Student: The target is an Smr/MutS family protein from Bacteria candidate phyla, possibly a single domain of it: MSRLKLDLHPIFNQGKSISQELGHVINEAIEKKIKLVEIIPGKGSGQLRRKVIKFLDQPHIKSKYHRIEIDEKNHGRIFVHFKF

The starting binder is a nanobody: QVQLVESGGGLVQAGGSLRLSCAASGSISSMVNVGWYRQAPGKQRELVAAIFSGLPPNYADSVKGRFTLSRDNAKNTVYLQMNSLKPEDTAVYYCNVLDDDEYWGQGTQVTVSS

Backbone model:
Amino acid sequence: MSRLKLDLHPIFNQGKSISQELGHVINEAIEKKIKLVEIIPGKGSGQLRRKVIKFLDQPHIKSKYHRIEIDEKNHGRIFVHFKF
Amino acid sequence: QVQLVESGGGLVQAGGSLRLSCAASGSISSMVNVGWYRQAPGKQRELVAAIFSGLPPNYADSVKGRFTLSRDNAKNTVYLQMNSLKPEDTAVYYCNVLDDDEYWGQGTQVTVSS
């Protein structure tokens, strides 16, 4: 099964823009017609997870995917499902 | 401190044009994720046009072909060119930037008379 993974922990530690990396992975999924993006916000206070959800809730981003799923049992991972 | 300054609103006759500007100052690193929203009285705020770096601009169906979003990265400014304006375009228009944090402008009134 084809999927893209984005692990935010190294991105955050390197001071890279979370929003830019989220946009890049969504663009790649659309371009390659990959139906699933797995975003790993890491553990802790949930700060990165909240930033991811806020980014995904933007109407121009929300229109690009079908639905999201949050797996609380698996370190708060966020799955973005696409339809093509 | 970040400030978004909208300008270009006003009163215009149906069929006319306006150009809205949204200029950022302060600590916004870039205007890569910018949206224009509007809210008419008694209605929910709606997306009009948005741009995210690496994607084509996104337009609401009601404005496609009439509104054009553009960006001047050197000036940290985004423009909304509004042509063929209709009375139903009457609203307060807001600029929104989402970087790590979310910022909204104060809004600029656009009124289109018949």

Where do they meet?

Tutor: On a mostly helical surface of the target, spanning Ser19 to Ile30 and Lys51 to Lys64, including the loop residue Gln58. The binder uses all three CDR loops, plus framework residues Tyr37 and Leu47. Numbering is sequential along each chain, not by an antibody scheme. All structures and binding outcomes here come from computation, not experiment.

Student: The first step is Asn58Thr. In the binder's CDR2, Asn58 rests against the target's His60. What happens?

Tutor: The modelled interface is about as good as before. Threonine keeps the His60 contact and hydrogen-bonds to the target's Lys64, so either small polar residue seems to serve. The starting design remains the running best.

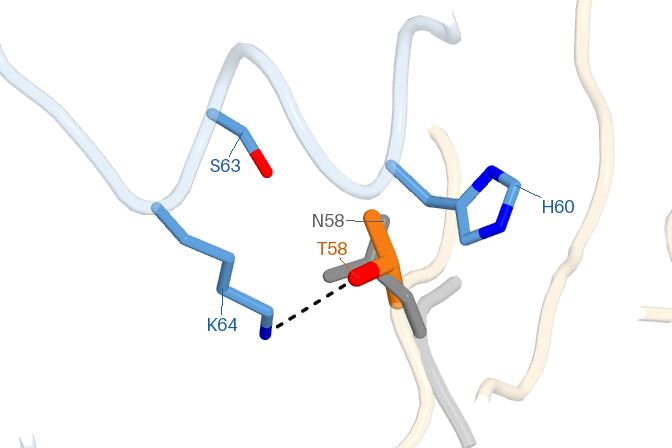
Asn58Thr near target His60, Ser63 and Lys64, with the old side chain gray, the new one orange and target residues blue. These views use one predicted model apiece and draw its polar contacts as dashes; some don't hold up in repeat predictions, and the text doesn't count them.

Student: And Asn33Ser? This CDR1 asparagine hydrogen-bonds to the target's Gln58 and His60.

Tutor: The predicted effect is neutral, so Asn33 stays. The shorter serine makes both bonds too. Binder Val32 gains contacts with target Ser19, Gln20 and Phe55, while binder Asp99 loses its backbone bond to Ser19, perhaps an even trade.

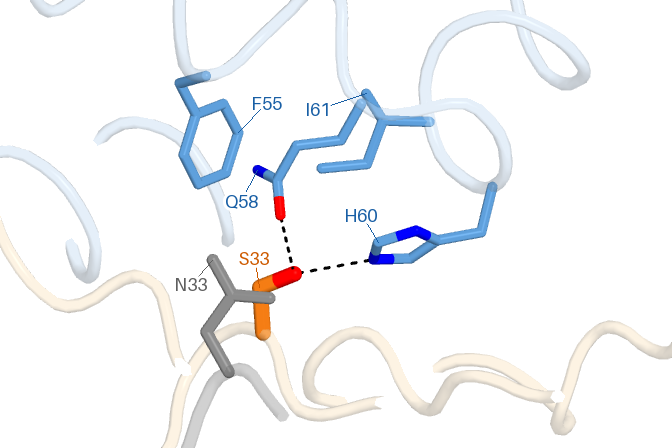
Asn33Ser beside target Phe55, Gln58, His60 and Ile61.

Student: What about Phe52Val/Leu98Gly? Phe52 in CDR2 touches the target's Ser19, Gly23 and Phe55, and Leu98 in CDR3 touches its Lys54 and Gln58.

Tutor: The pair is computed to be strongly unfavorable, leaving no reliable binding arrangement. Both substitutions remove nonpolar bulk, a plausible cause, but this step cannot divide the blame.

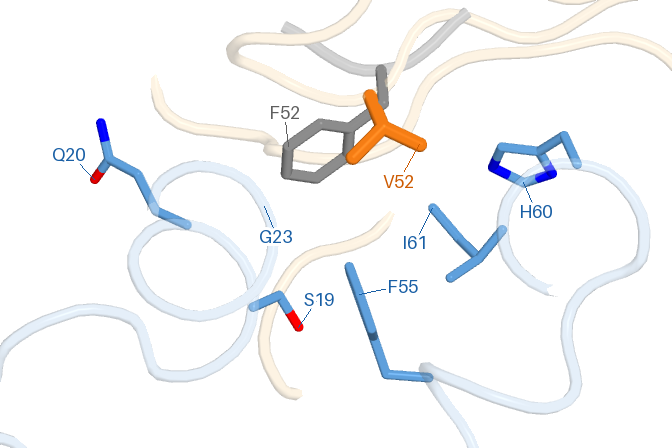
Phe52Val among target Ser19, Gly23, Phe55 and Ile61.

Student: Suppose that leucine, lying against Lys54 and Gln58, changes alone: Leu98Phe.

Tutor: Predicted binding hardly moves, and Leu98 stays. The ring keeps both contacts and reaches target Phe55. Binder Asn58 also bonds to Lys64, and binder Asp101 forms a salt bridge with Lys51. There seems to be room for a ring, though the added contacts bring no clear gain.

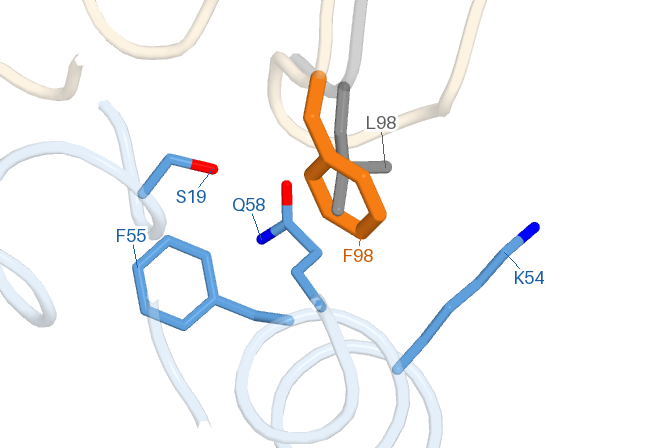
Leu98Phe with target Ser19, Lys54, Phe55 and Gln58.

Student: And Leu98Ile, at the same spot by Lys54 and Gln58?

Tutor: The modelled interface deteriorates sharply, and the binder's placement becomes uncertain. Isoleucine matches leucine in size but branches closer to the backbone, so shape may matter in these surroundings.

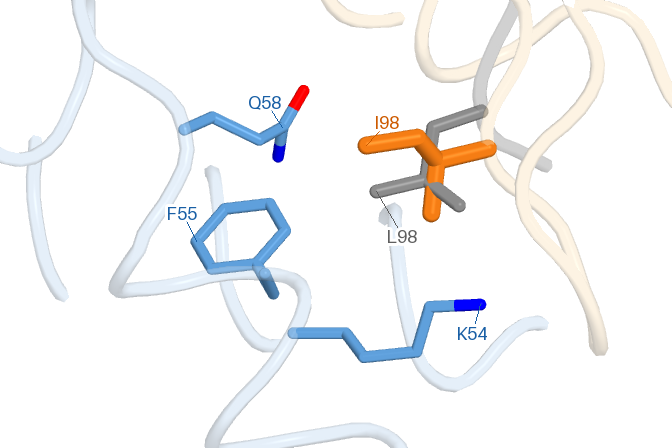
Leu98Ile facing target Lys54, Phe55 and Gln58.

Student: Next is Phe52Ser/Leu98Val, replacing the ring against Ser19, Gly23 and Phe55 and the leucine against Lys54 and Gln58.

Tutor: It is computed to be roughly neutral and is not adopted. The binder shifts: Ser52 hydrogen-bonds to target His60, Val98 keeps leucine's partners, and Asn33 trades its two bonds for one to Ser19. Valine branches like isoleucine, so such branching is not forbidden; the shift may accommodate it.

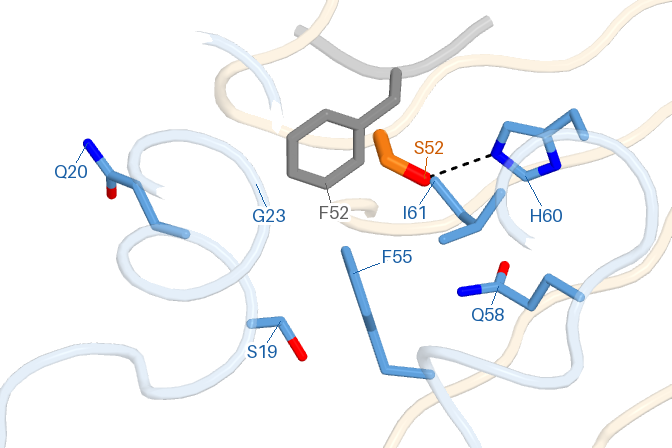
Phe52Ser near target Ser19, Gly23, Phe55 and His60.

Student: What does Phe52Leu do to the spot facing Ser19, Gly23 and Phe55?

Tutor: It is predicted to boost binding, and this becomes the running best. Leucine retains Gly23 and Phe55, leaves Ser19 and reaches Ile61. Binder Asn33 now touches Phe55, Leu55 touches Ile30, and Asn58 bonds to Lys64. A smaller, flexible hydrophobic side chain probably settles better between these helices.

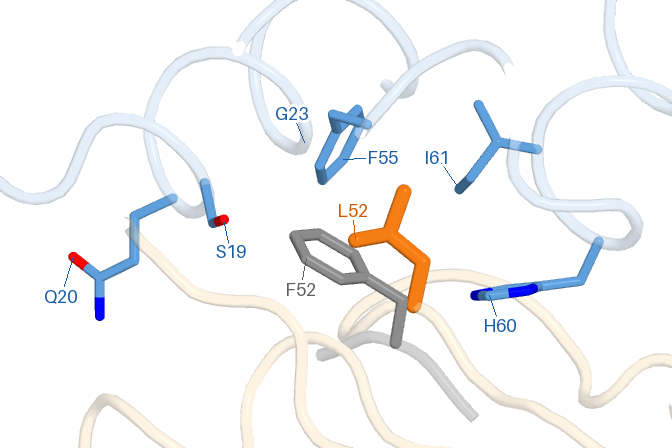
Phe52Leu among target Gly23, Phe55, His60 and Ile61.

Student: With Leu52 in place, Leu98 touches Lys54, Phe55 and Gln58, and its backbone bonds to Ser19. How does Leu98Gly fare?

Tutor: The predicted effect is strongly negative, with no dependable complex. Glycine removes the whole side chain and loosens the backbone, and either change could undermine CDR3's hold.

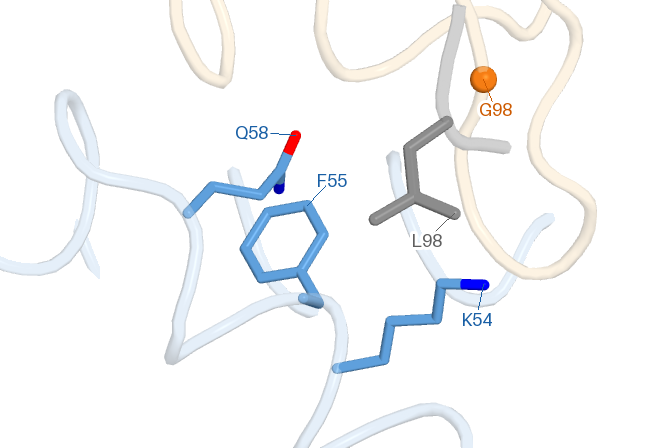
Leu98Gly laid onto the earlier design's pose, by target Lys54, Phe55 and Gln58.

Student: Then Leu55Arg? The binder's Leu55, in CDR2, contacts target Asn27, Ile30 and Lys64.

Tutor: That is predicted to diminish binding greatly, and no convincing docking emerges. Arginine likely spoils a nonpolar contact while bringing positive charge close to Lys64.

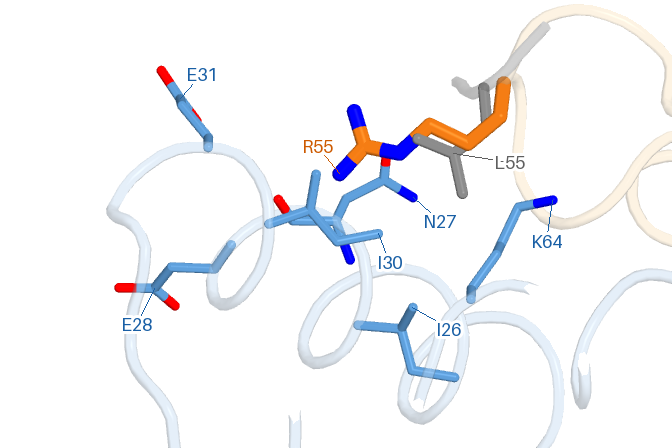
Leu55Arg laid onto the earlier design's pose, near target Asn27, Ile30 and Lys64.

Student: Leu52 sits against Gly23, Phe55 and Ile61. What about Leu52Tyr?

Tutor: The modelled interface deteriorates severely, leaving the binder without a clear position. Phenylalanine is tolerated here, so the ring alone is an unlikely explanation. The added hydroxyl may crowd the site or lack a bonding partner.

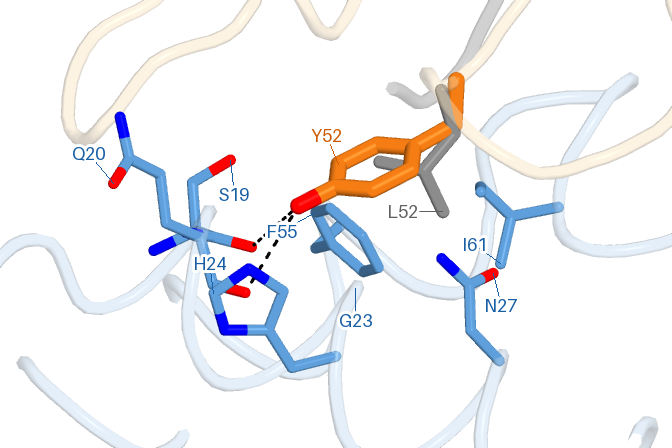
Leu52Tyr among target Gly23, Asn27, Phe55 and Ile61.

Student: Leu52Pro/Asp101Pro changes that same leucine, along with a CDR3 aspartate that only grazes the target's Lys51.

Tutor: Together they are computed to be highly unfavorable, and the complex is poorly defined. Proline restricts the backbone and lacks an amide hydrogen, so either loop could be distorted.

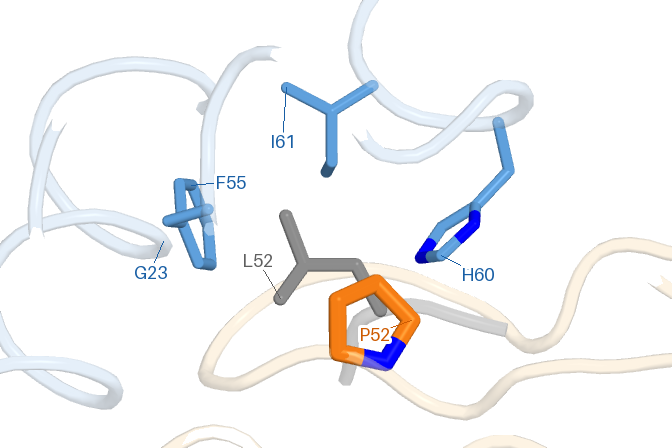
Leu52Pro beside target Gly23, Phe55, His60 and Ile61.

Student: Val32 in CDR1 touches just the target's Gln20. What follows from Val32Ala?

Tutor: A large negative effect is predicted, with no trustworthy placement. That modest contact hardly explains it; valine may also support the shape of its loop.

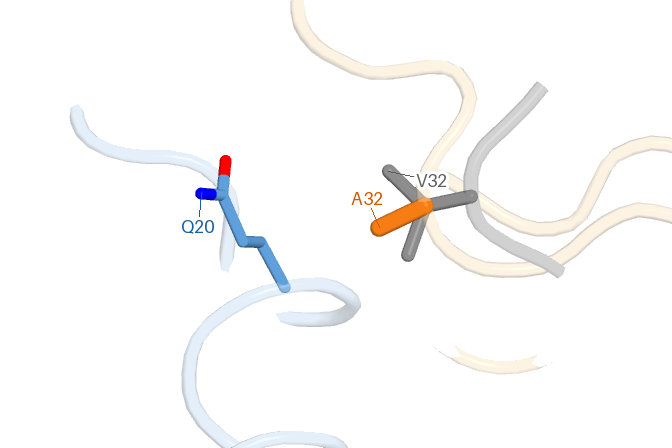
Val32Ala next to target Gln20.

Student: And Gly54Tyr, where the CDR2 glycine just brushes target Asn27?

Tutor: It is predicted to diminish binding. Tyrosine finds no lasting partner on the target. Binder Ser53 loses its backbone bond to Asn27, Leu55 leaves Ile30, and Asn33 leaves Phe55. Glycine may permit a loop shape that positions its neighbors.

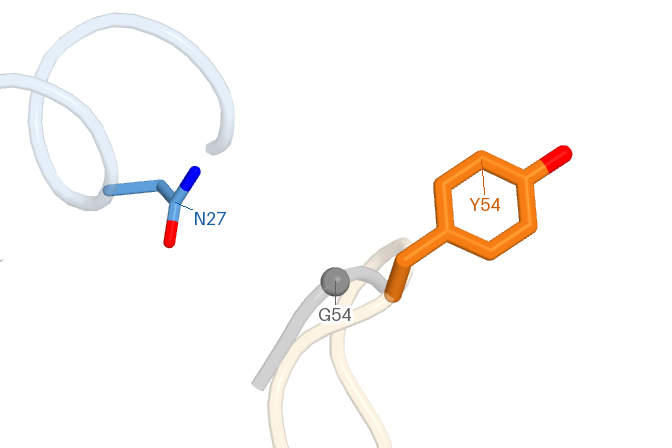
Gly54Tyr near target Asn27.

Student: How about Leu98Arg, replacing the leucine against Lys54, Phe55 and Gln58?

Tutor: The modelled interface deteriorates drastically, and no settled arrangement remains. A positive charge probably suits neither the adjacent Lys54 nor the nonpolar Phe55. The running best still carries only Phe52Leu.

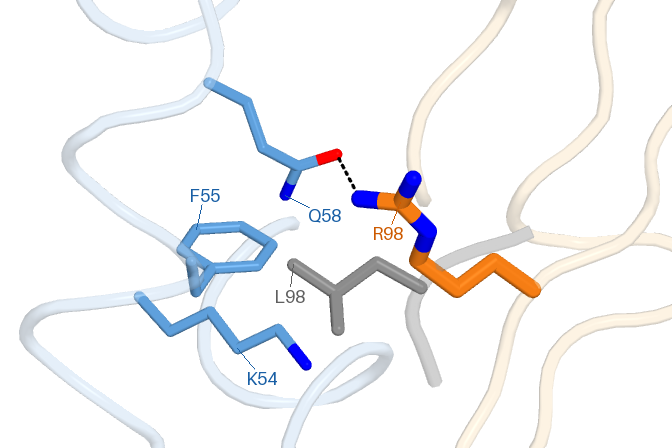
Leu98Arg facing target Lys54, Phe55 and Gln58.

Student: Now Asn33Ser/Leu98Trp. Asn33 touches Phe55 and bonds to Gln58 and His60. Leu98 has those same three contacts and its backbone bond to Ser19.

Tutor: The modelled interface improves, and both substitutions join Leu52 in the running best. Ser33 keeps both hydrogen bonds. Trp98 lacks the Ser19 bond but covers Lys54, Phe55 and Gln58, and hydrogen-bonds to Gln58. Binder Val32 gains Ser19 and Phe55, and Tyr37 meets Pro59, although Leu52 leaves Gly23 and Leu55 leaves Asn27. A smaller residue may make room for a larger one, but this step cannot credit either alone.

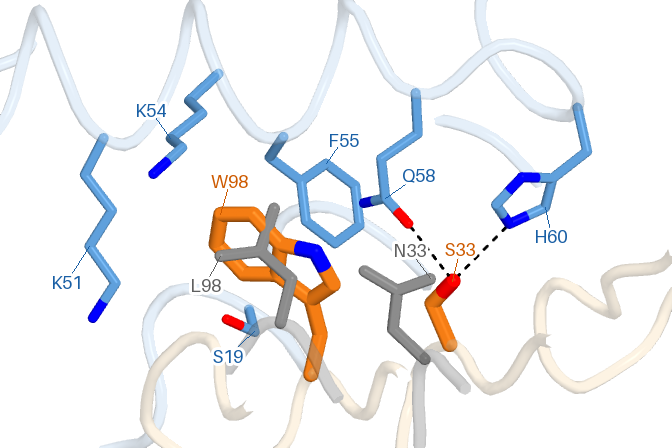
Asn33Ser/Leu98Trp with target Lys54, Phe55, Gln58 and His60.

Student: What does Trp98Phe do, given tryptophan's three contacts and its bond to Gln58?

Tutor: It is computed to be unfavorable, so Trp98 stays. Phenylalanine touches the same residues without that bond. Binder Asp99 loses its backbone bond to Ser19, while Asp100 gains bonds to Ser17 and Ile18. Tryptophan thus matters in this setting, probably through its broader ring and its NH donor.

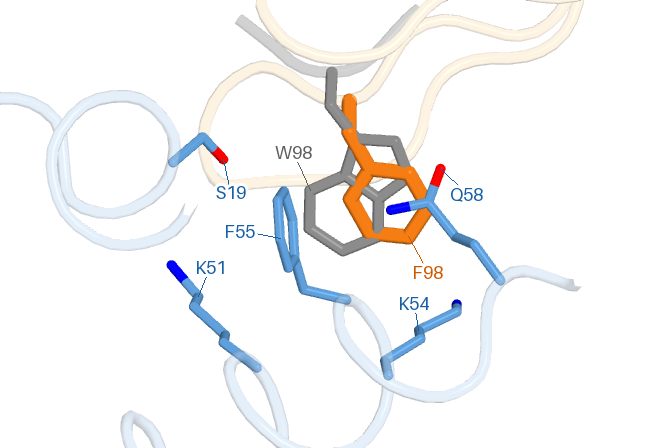
Trp98Phe with target Ser19, Lys54, Phe55 and Gln58.

Student: Val32 now contacts Ser19, Gln20 and Phe55. How does Val32Ala fare in this background?

Tutor: The predicted effect is negative, though milder than before. Alanine keeps Ser19 and Phe55 but loses Gln20, and new contacts from binder Leu47, Leu52 and Leu55 do not compensate. Valine's extra bulk appears useful in both backgrounds.

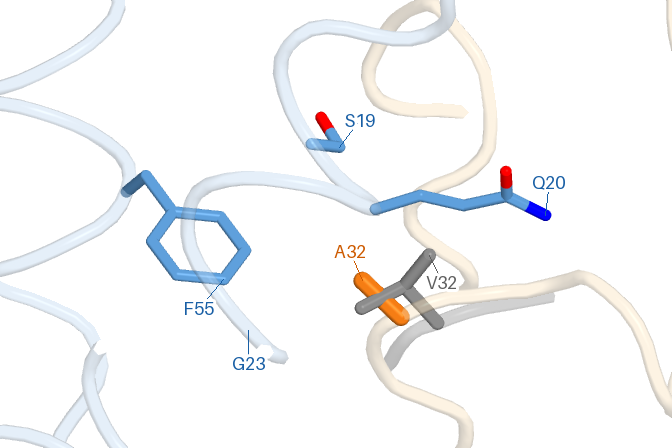
Val32Ala near target Ser19, Gln20 and Phe55.

Student: And Ser33Gln/Trp98Phe? Ser33 bonds to Gln58 and His60, while Trp98 bonds to Gln58 and lies over Lys54 and Phe55.

Tutor: The pair is predicted to diminish binding greatly, with no credible complex. Trp98Phe alone costs less, so glutamine seems to add harm, perhaps by being too long for this space.

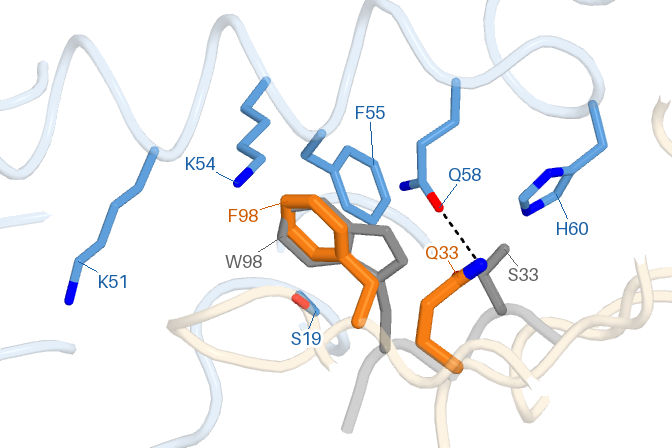
Ser33Gln/Trp98Phe with target Lys54, Phe55, Gln58 and His60.

Student: What of Ser33Arg/Ser53Val? Ser33 has its bonds to Gln58 and His60, and the backbone of Ser53, in CDR2, bonds to target Asn27.

Tutor: This is computed to be very unfavorable, and the docking becomes unreliable. Arginine may overfill the space by His60, or valine may disturb CDR2; their effects cannot be separated.

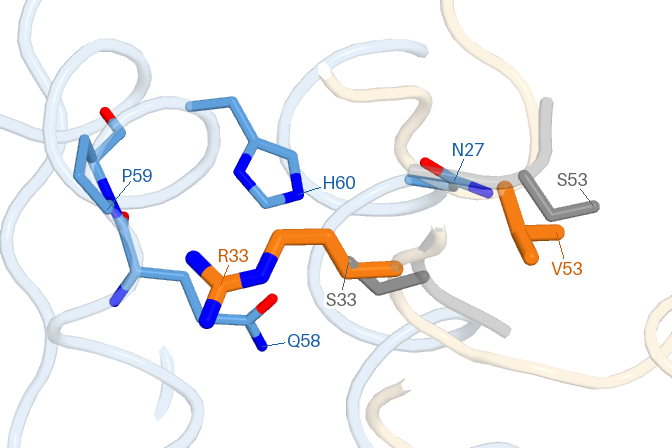
Ser33Arg/Ser53Val laid onto the earlier design's pose, near target Asn27, Gln58 and His60.

Student: Which design is best overall?

Tutor: The one carrying Asn33Ser/Phe52Leu/Leu98Trp. Its modelled interface is confidently placed and greatly improved over the start. Its sequence is: QVQLVESGGGLVQAGGSLRLSCAASGSISSMVSVGWYRQAPGKQRELVAAILSGLPPNYADSVKGRFTLSRDNAKNTVYLQMNSLKPEDTAVYYCNVWDDDEYWGQGTQVTVSS

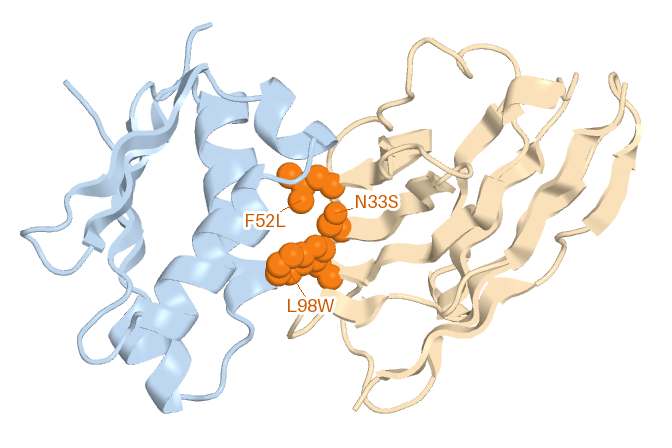
The whole final complex, with the target pale blue, the binder pale orange and side chains that differ from the start as orange spheres.

Student: So what does this target want from a binder?

Tutor: The predictions favor nonpolar cover and hydrogen bonds around the target's Phe55, Gln58 and His60. Binder position 98 does best with tryptophan, a broad ring that can also bond to Gln58. Beside it, position 33 suits a short polar residue, and position 32 prefers valine to alanine. Position 52 favors leucine, which ends up against target Ile26 and Ile61, with Gly54 and Leu55 retained in the same loop.

Around this center, binder Asn58 bonds to Lys64, framework Tyr37 and Leu47 meet Pro59, and Asp101 and Glu102 form salt bridges with Lys51 and Lys54, though no step isolates the value of these bridges.

The predictions argue against arginine at 55 or 98, near the target's lysines, as well as glycine or isoleucine at 98 and tyrosine at 52 or 54. Long side chains at 33 and prolines at 52 and 101 also look risky, although that evidence comes only from paired substitutions.